# Designing a minibinder for a DUF504 protein

An arginine in a loop of the target meets several residues of the starting binder, offering both a positive charge and a long side chain to lean against. The target is a DUF504 domain-containing protein from Thermoplasmata, and its partner is a 93-residue minibinder. None of these binders has been made or tested, so all structures and outcomes are computed predictions.

Target sequence: MIIRDILNRLRWKGDANFDEVRIWYIDRGAPNDVGVIAGKDVEKIGKSFIYTKGKAIPFHRVIRITYGDEVLFDRFRKDSPESSS

Starting binder: SPEEVQVIDAAAEDSEEQDSDIAKKIAESMTGKLKVKSLKVRMTKKQMRRVAEKLINDPSTPPSVKEEAKAYLDHAEEMKDGEVIEIAADPDN

Predicted starting complex, target first:
Amino acid sequence: MIIRDILNRLRWKGDANFDEVRIWYIDRGAPNDVGVIAGKDVEKIGKSFIYTKGKAIPFHRVIRITYGDEVLFDRFRKDSPESSS
Amino acid sequence: SPEEVQVIDAAAEDSEEQDSDIAKKIAESMTGKLKVKSLKVRMTKKQMRRVAEKLINDPSTPPSVKEEAKAYLDHAEEMKDGEVIEIAADPDN
């Protein structure tokens, strides 16, 4: 799973600061129906879910992952493998 | 405009009596039959396991809902006893 692999790679690499991670996900009812998880608030990266602040967010709701200013994943980008025919 | 987000705090009542109603509402929310913007459900490990099993074992549960319920079951096995976790159930599952 691409999202899990990205997050685990960032968590386990010694030279990455996971506090610079931000995760954007579909959250109906939040402003613009989008929620944001700061890396410092990620408690666990599970098999199918991200655990944070007593919530479990499925990986398939994730729409964007950034590391600092770098975009590592964006579901809606034109050059995404998932958006090509 | 969309209706409100409905929140069910199942963990506030540790009773099996609510499990069938919760499973039914989750399935209805995921298929757009429950008229809410989203359903948020707070459950313990045991509750999540029981609700997921009800969804998986019910032949009338739509296949897409069964797939998500299998993920809930995997999630429940990763939880600590007594831990309470909120999930969202809506068509974006």
């Amino acid at each position: 799973m691409i999202i899990r692999d990205i997050l685990n790679r960032l968590r386990w690499k010694g030279d990455a600061n996971f506090d610079e991670v931000r995760i954007w996900y579909i959250d109906r009812g939040a402003p613009n129906d989008v929620g944001v998880i700061a890396g410092k608030d990620v408690e666990k990266i599970g098999k199918s879910f991200i655990y944070t602040k007593g919530k479990a967010i499925p990986f398939h709701r994730v729409i964007r992952i950034t590391y600092g200013d770098e975009v590592l994943f964006d579901r809606f980008r034109k050059d995404s493998p998932e958006s090509s025919s | 405009s969309p209706e409100e987000v409905q929140v069910i705090d199942a963990a506030a009542e540790d009773s099996e009596e609510q499990d069938s109603d919760i499973a039914k509402k989750i399935a209805e929310s995921m298929t757009g039959k429950l008229k809410v913007k989203s359903l948020k459900v707070r459950m313990t490990k045991k509750q999540m396991r029981r609700v997921a099993e009800k969804l998986i074992n019910d032949p009338s549960t739509p296949p897409s809902v069964k797939e998500e319920a299998k993920a809930y079951l995997d999630h429940a096995e990763e939880m600590k006893d007594g831990e309470v976790i909120e999930i969202a159930a809506d068509p974006d599952n």

Besides that arginine, Arg28, the target site includes the aromatic residues Phe49 and Tyr51 and exposed backbone at Gly54 and Ala56. Each trial makes one or two swaps in the reference, the best binder so far. Swaps carry forward only when the variant beats it.

## The strand edge and its surroundings

Trial 1. Is E86W bad news for binding?

Result: Yes, predicted binding suffers. Binder Glu86, in strand 3, forms backbone-to-backbone hydrogen bonds with target Gly54 and Ala56. With tryptophan there, the binder cannot be placed reliably. The bulky ring may disturb the pairing, even though those bonds involve no side chain.

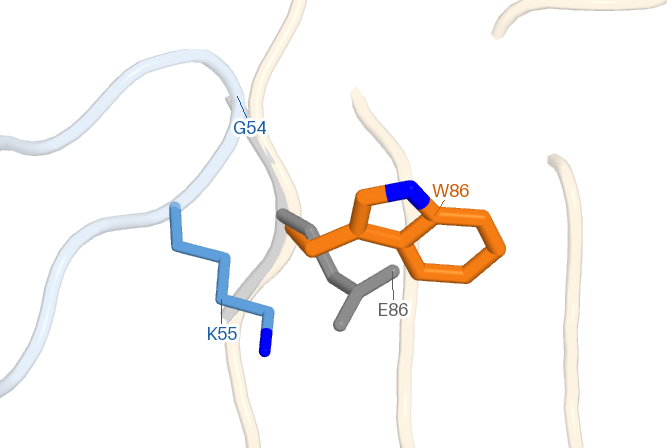
E86W beside target Gly54 and Lys55, with the old side chain gray, the new one orange and target residues blue. Here and below, any dashes link polar atoms that lie close in one sampled model; the text follows the consensus of the predictions, so the two can differ.

Trial 2. Claim: the V84T and E86D variant binds better than the reference. Agree or disagree?

Result: Disagree; it is predicted to bind far worse. Binder Val84 only grazes target Gly54, while Glu86 supplies the backbone pairing, and the variant has no dependable binding position. Aspartate generally suits strands poorly, which may matter here, but the two swaps cannot be separated.

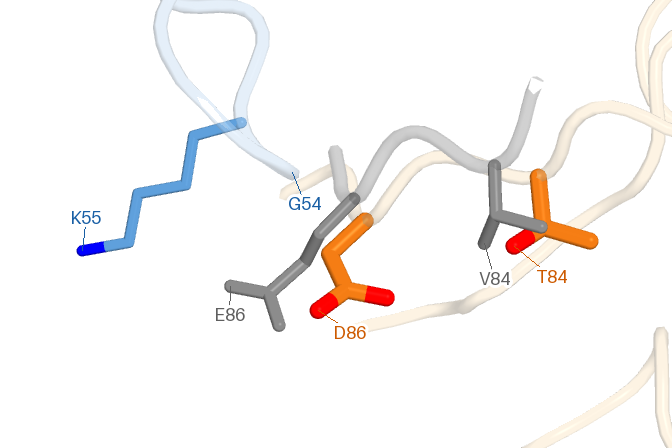
E86D and V84T near target Gly54 and Lys55.

Trial 3. Would the A71D and I85D variant outcompete the reference?

Result: No, it would be expected to lose. Binder Ala71 rests on target Phe49, and binder Ile85 lies along target Gly54, Lys55 and Ala56. With both aspartates, no convincing complex emerges, plausibly because burying charge in place of nonpolar side chains is costly.

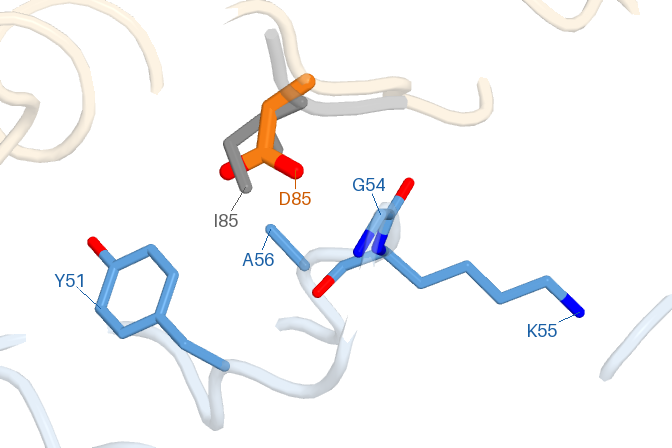
I85D with target Tyr51, Gly54, Lys55 and Ala56.

## The binder's loops and helix 3

Trial 4. If we introduce K37N, should the binder improve?

Result: No, expect a decline. Binder Lys37 leans on target Arg28, makes a backbone hydrogen bond to it and forms a salt bridge with target Asp33. The asparagine variant docks uncertainly, perhaps because a short, neutral side chain cannot replace that charge pair.

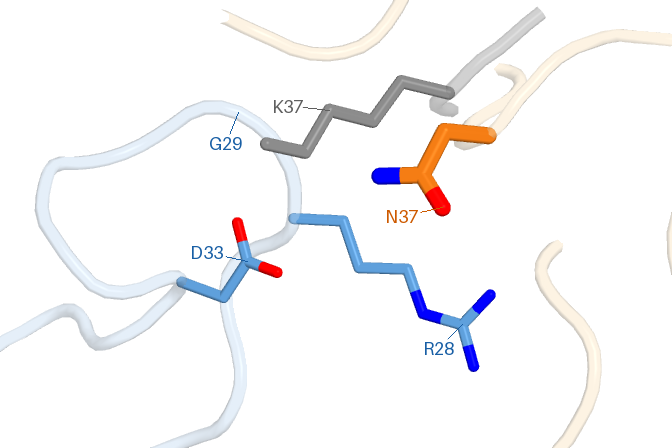
K37N beside target Arg28, Gly29 and Asp33.

Trial 5. How would you characterise the effect of Y72V with N93L?

Result: Favourable: predicted binding improves, and both swaps enter the reference. Binder Tyr72 sits against target Phe49, which valine hardly reaches. Binder Asn93 hydrogen-bonds to target Arg61, whereas leucine finds no lasting partner. The binder also loses Lys37's backbone bond and Asp90's salt bridges to target Arg28 and Arg61. These losses do not explain the gain.

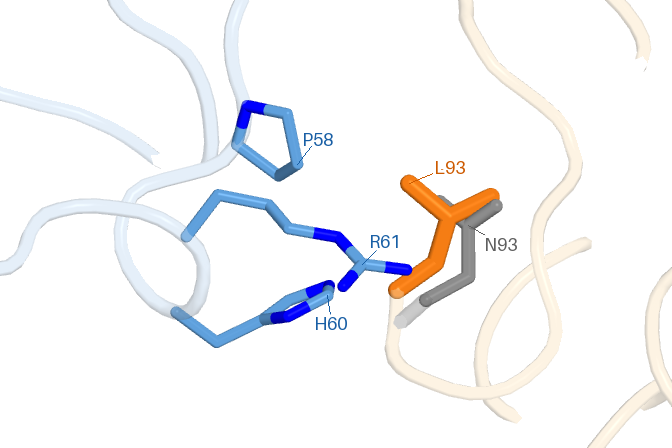
N93L near target Pro58, His60 and Arg61.

Trial 6. Could you say whether the binder attaches better after E78D?

Result: No, it is modelled to attach about as before, so the reference stands. Binder Glu78 touches and hydrogen-bonds to target Tyr51. The shorter aspartate instead forms a salt bridge with target Lys44, and binder Val72 settles against target Phe49. The trade appears even.

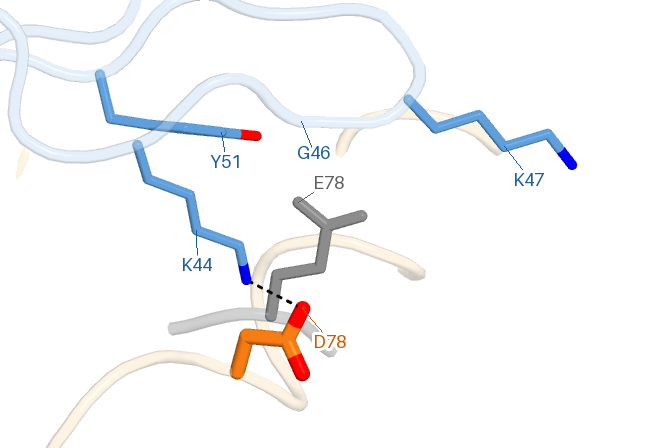
E78D among target Lys44, Gly46, Lys47 and Tyr51.

Trial 7. Does K37Q spell trouble for binding?

Result: Yes, computed binding weakens. Binder Lys37 contacts target Gly29 and pairs with target Asp33, but glutamine only skims that loop. New contacts elsewhere do not compensate. Both neutral replacements fare worse, suggesting that the positive charge matters.

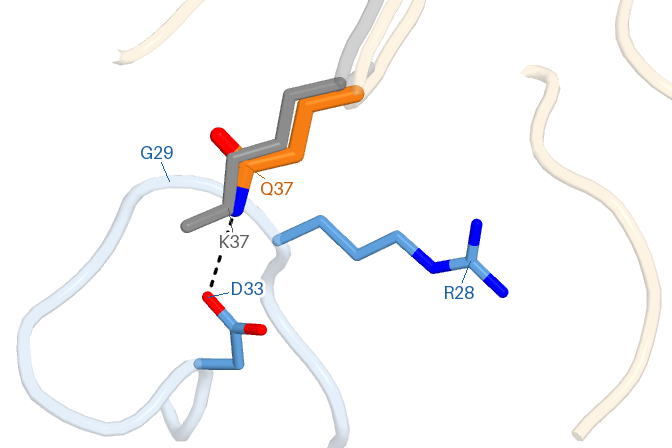
K37Q with target Arg28, Gly29 and Asp33.

Trial 8. Claim: D92M makes a better binder than the reference. Agree or disagree?

Result: Disagree; predicted binding is worse. Binder Asp92 scarcely meets target Arg28 and His60, while methionine nestles against target Ile26, His60 and Arg61. Binder Asp90 regains its bridge to target Arg61, but binder Glu78 stops packing against target Tyr51. The contacts offer no clear explanation.

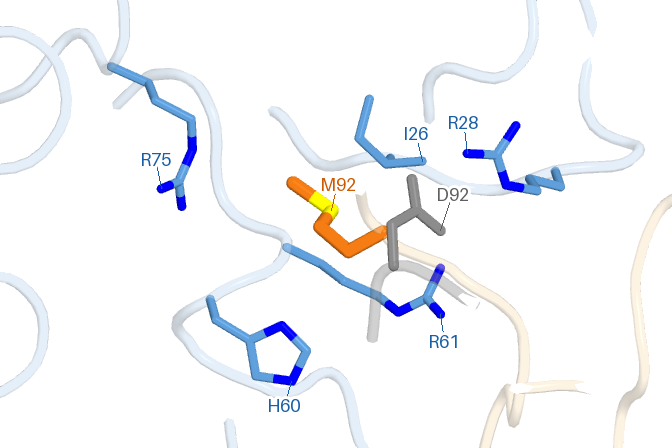
D92M amid target Ile26, Arg28, His60, Arg61 and Arg75.

Trial 9. Would a variant with D74L and P91K beat the reference to the target?

Result: No, it is predicted to lose. Binder Asp74 brushes target Lys47, whereas leucine holds no stable contact. Binder position 91 stays at the fringe of target Arg28. Removing an acid near lysine and adding a base near arginine could each worsen the charge match.

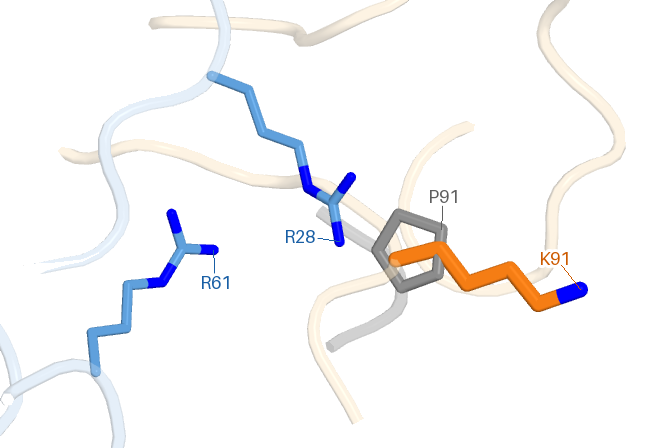
P91K near target Arg28 and Arg61.

## The target's arginine loop and aromatic patch

Trial 10. Should we expect improvement from S38W?

Result: No, expect a steep decline. Binder Ser38 fits against target Arg28. Tryptophan also reaches target Ile26 and Arg61, but the binder shifts, losing the Lys37 bridge to target Asp33 and the Glu68 hydrogen bond to target His60. The ring seems too large for the original arrangement.

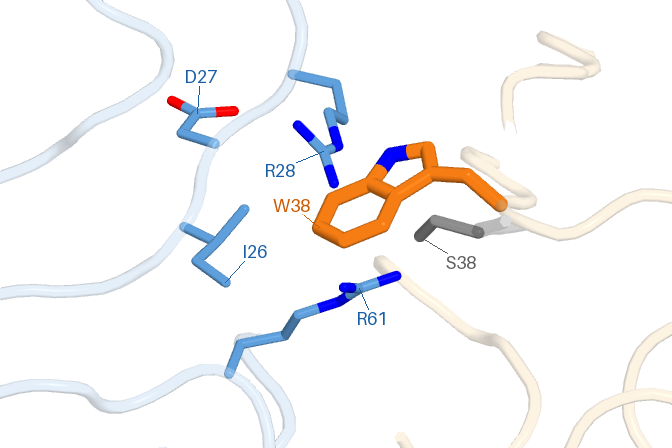
S38W with target Ile26, Asp27, Arg28 and Arg61, the old binder overlaid on the new pose.

Trial 11. What effect does H75A have on binding?

Result: A strongly favourable one: predicted binding is far better, and the swap joins the reference. Binder His75 contacts target Phe49, Tyr51 and Ala56 and hydrogen-bonds to Tyr51. Alanine keeps only Phe49. However, binder Asp74 now rests on target Lys47, while binder Glu78 gains a backbone hydrogen bond to target Lys44 and contact with target Gly46. A smaller side chain probably lets helix 3 seat more snugly.

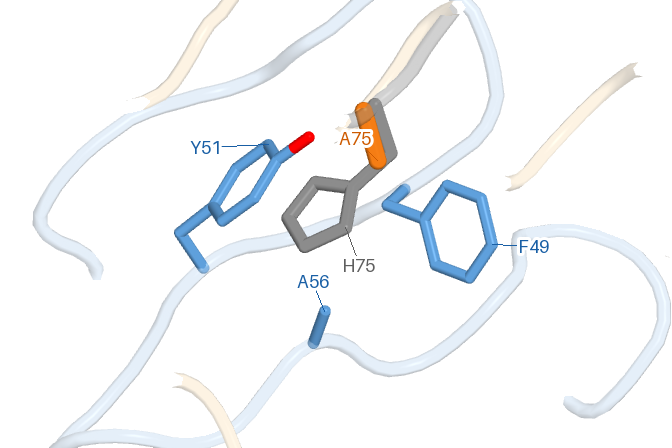
H75A facing target Phe49, Tyr51 and Ala56.

Trial 12. Does the binder attach better after S38E and A75I?

Result: No, it is modelled to attach far less well. Like serine, binder Glu38 touches target Arg28. It adds salt bridges to Arg28 and target Arg61, but approaches the target's negative Asp27. Binder Ile75 reaches target Ala56 as well as Phe49, yet binder Ala71 and Asp74 lose their packing. Charge repulsion, crowding beneath the helix or both could be responsible.

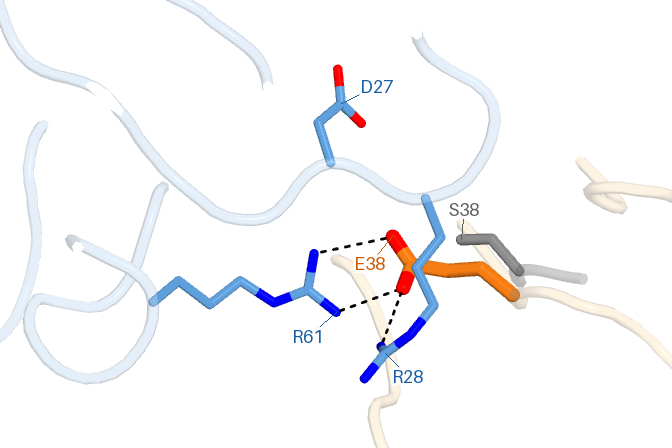
S38E beside target Asp27, Arg28 and Arg61.

## Strand 3 and its neighbours

Trial 13. Are I85W and D92R together bad news for binding?

Result: No, good news: predicted binding rises, and both swaps are kept. Binder Ile85 covers target Gly54 through Ala56, whereas tryptophan's broad ring spans target Glu43, Tyr51, Thr52, Gly54 and Lys55. In the reference, binder Asp92 bonds to target His60 and Arg61; arginine simply lies against His60. Binder Ile87 also gains contact with target Phe49, and binder Ala88 a backbone hydrogen bond to target Arg61. A better seated strand may explain the gain, though neither swap earns sole credit.

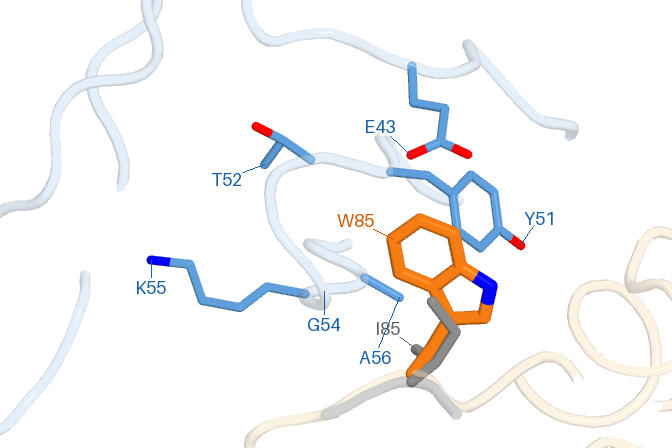
I85W with target Glu43, Tyr51, Thr52, Gly54, Lys55 and Ala56.

Trial 14. Claim: I87W with P91Q improves on the reference. Agree or disagree?

Result: Disagree; computed binding is far worse. Binder Ile87 presses on target Phe49, while binder Pro91 hardly touches target Arg28. The variant finds no reliable placement. Tryptophan may overcrowd Phe49, or losing proline may loosen the binder's loop.

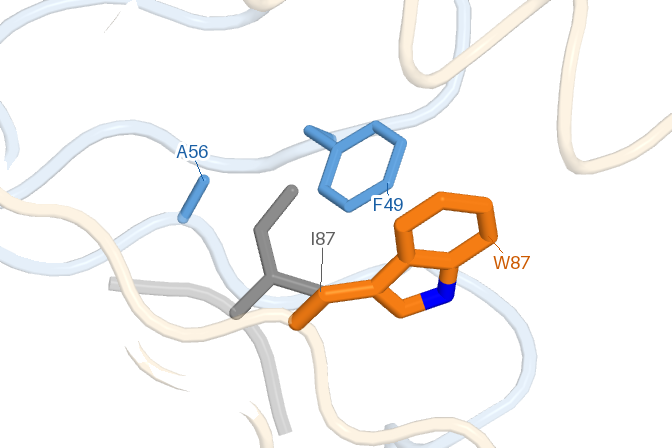
I87W beside target Phe49 and Ala56.

Trial 15. Would the W85I and A88E variant outcompete the reference?

Result: No, predictions have it losing. Binder Ile85 contacts target Tyr51, Lys55 and Ala56 but lacks tryptophan's reach to Glu43, Thr52 and Gly54. Binder Glu88 retains alanine's backbone bond to target Arg61 and bridges to target Arg28, yet sits near target Asp27. Reduced coverage and charge repulsion are both plausible causes.

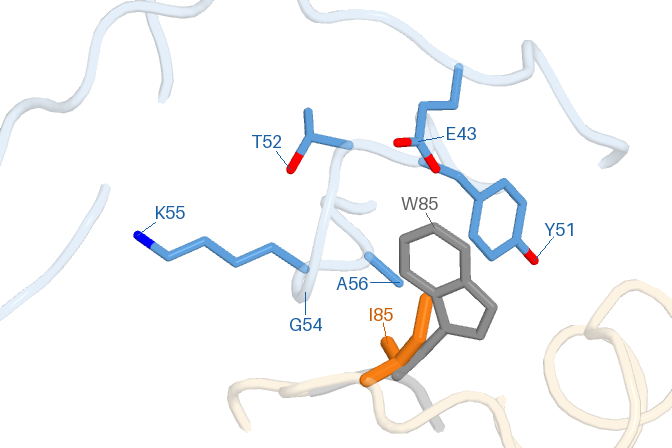
W85I with target Glu43, Tyr51, Thr52, Gly54, Lys55 and Ala56.

Trial 16. If we introduce E78D and A88M, should the binder improve?

Result: No, expect a large decline. Binder Glu78 engages target Lys44, Gly46, Lys47 and Tyr51, while aspartate engages only Lys44. Binder Met88 loses alanine's backbone bond to target Arg61 and merely skims the surface. E78D alone is neutral in trial 6, but Glu78 has more partners in this reference, so either swap could contribute.

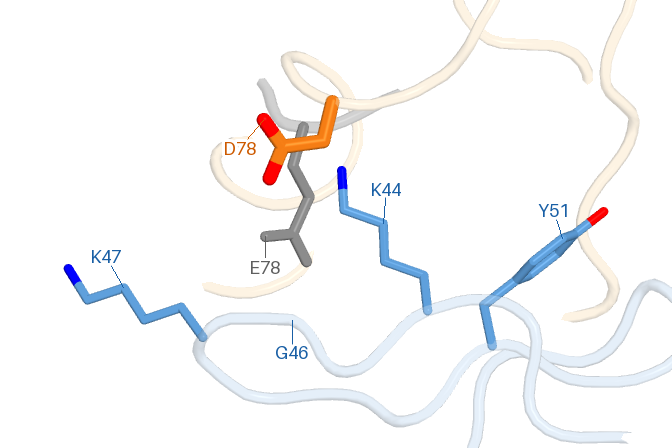
E78D near target Lys44, Gly46, Lys47 and Tyr51.

## The whole interface

The best design comes from trial 13 and carries Y72V, H75A, I85W, D92R and N93L. It is predicted to bind far better than the start, with a confidently modelled interface.

Final binder: SPEEVQVIDAAAEDSEEQDSDIAKKIAESMTGKLKVKSLKVRMTKKQMRRVAEKLINDPSTPPSVKEEAKAVLDAAEEMKDGEVWEIAADPRL

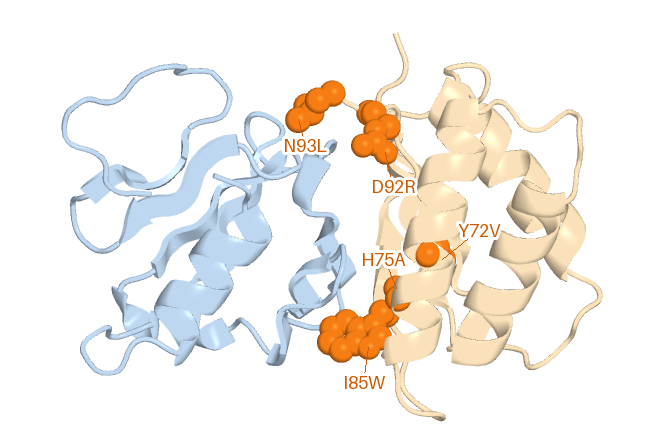
The final complex, with the target pale blue, the binder pale orange and side chains that differ from the start as orange spheres.

Against target Phe49, the predictions favour small nonpolar helix residues, most clearly binder Ala75, with Ala71 alongside. Nearby, they favour keeping the binder's acidic Asp74 and Glu78, which engage target Lys47 and Tyr51 respectively.

On strand 3, the favoured binder pairs the Glu86 backbone with target Gly54 and Ala56, flanked by broad Trp85 and compact, hydrophobic Ile87, although the evidence for those flanking residues comes from paired swaps. At the target's Arg28 loop, it keeps a small Ser38, with positive Lys37 and Lys40 opposite target Asp33 and Asp27.

The predictions argue against neutral amides at binder position 37 and tryptophan at 38 or 86. Less certainly, they discourage bulk at 75 or 87, aspartate at 71 or 85, and acids near target Asp27. They favour side chains that let the helix and strand sit together on the target, even when a larger residue would touch more of it.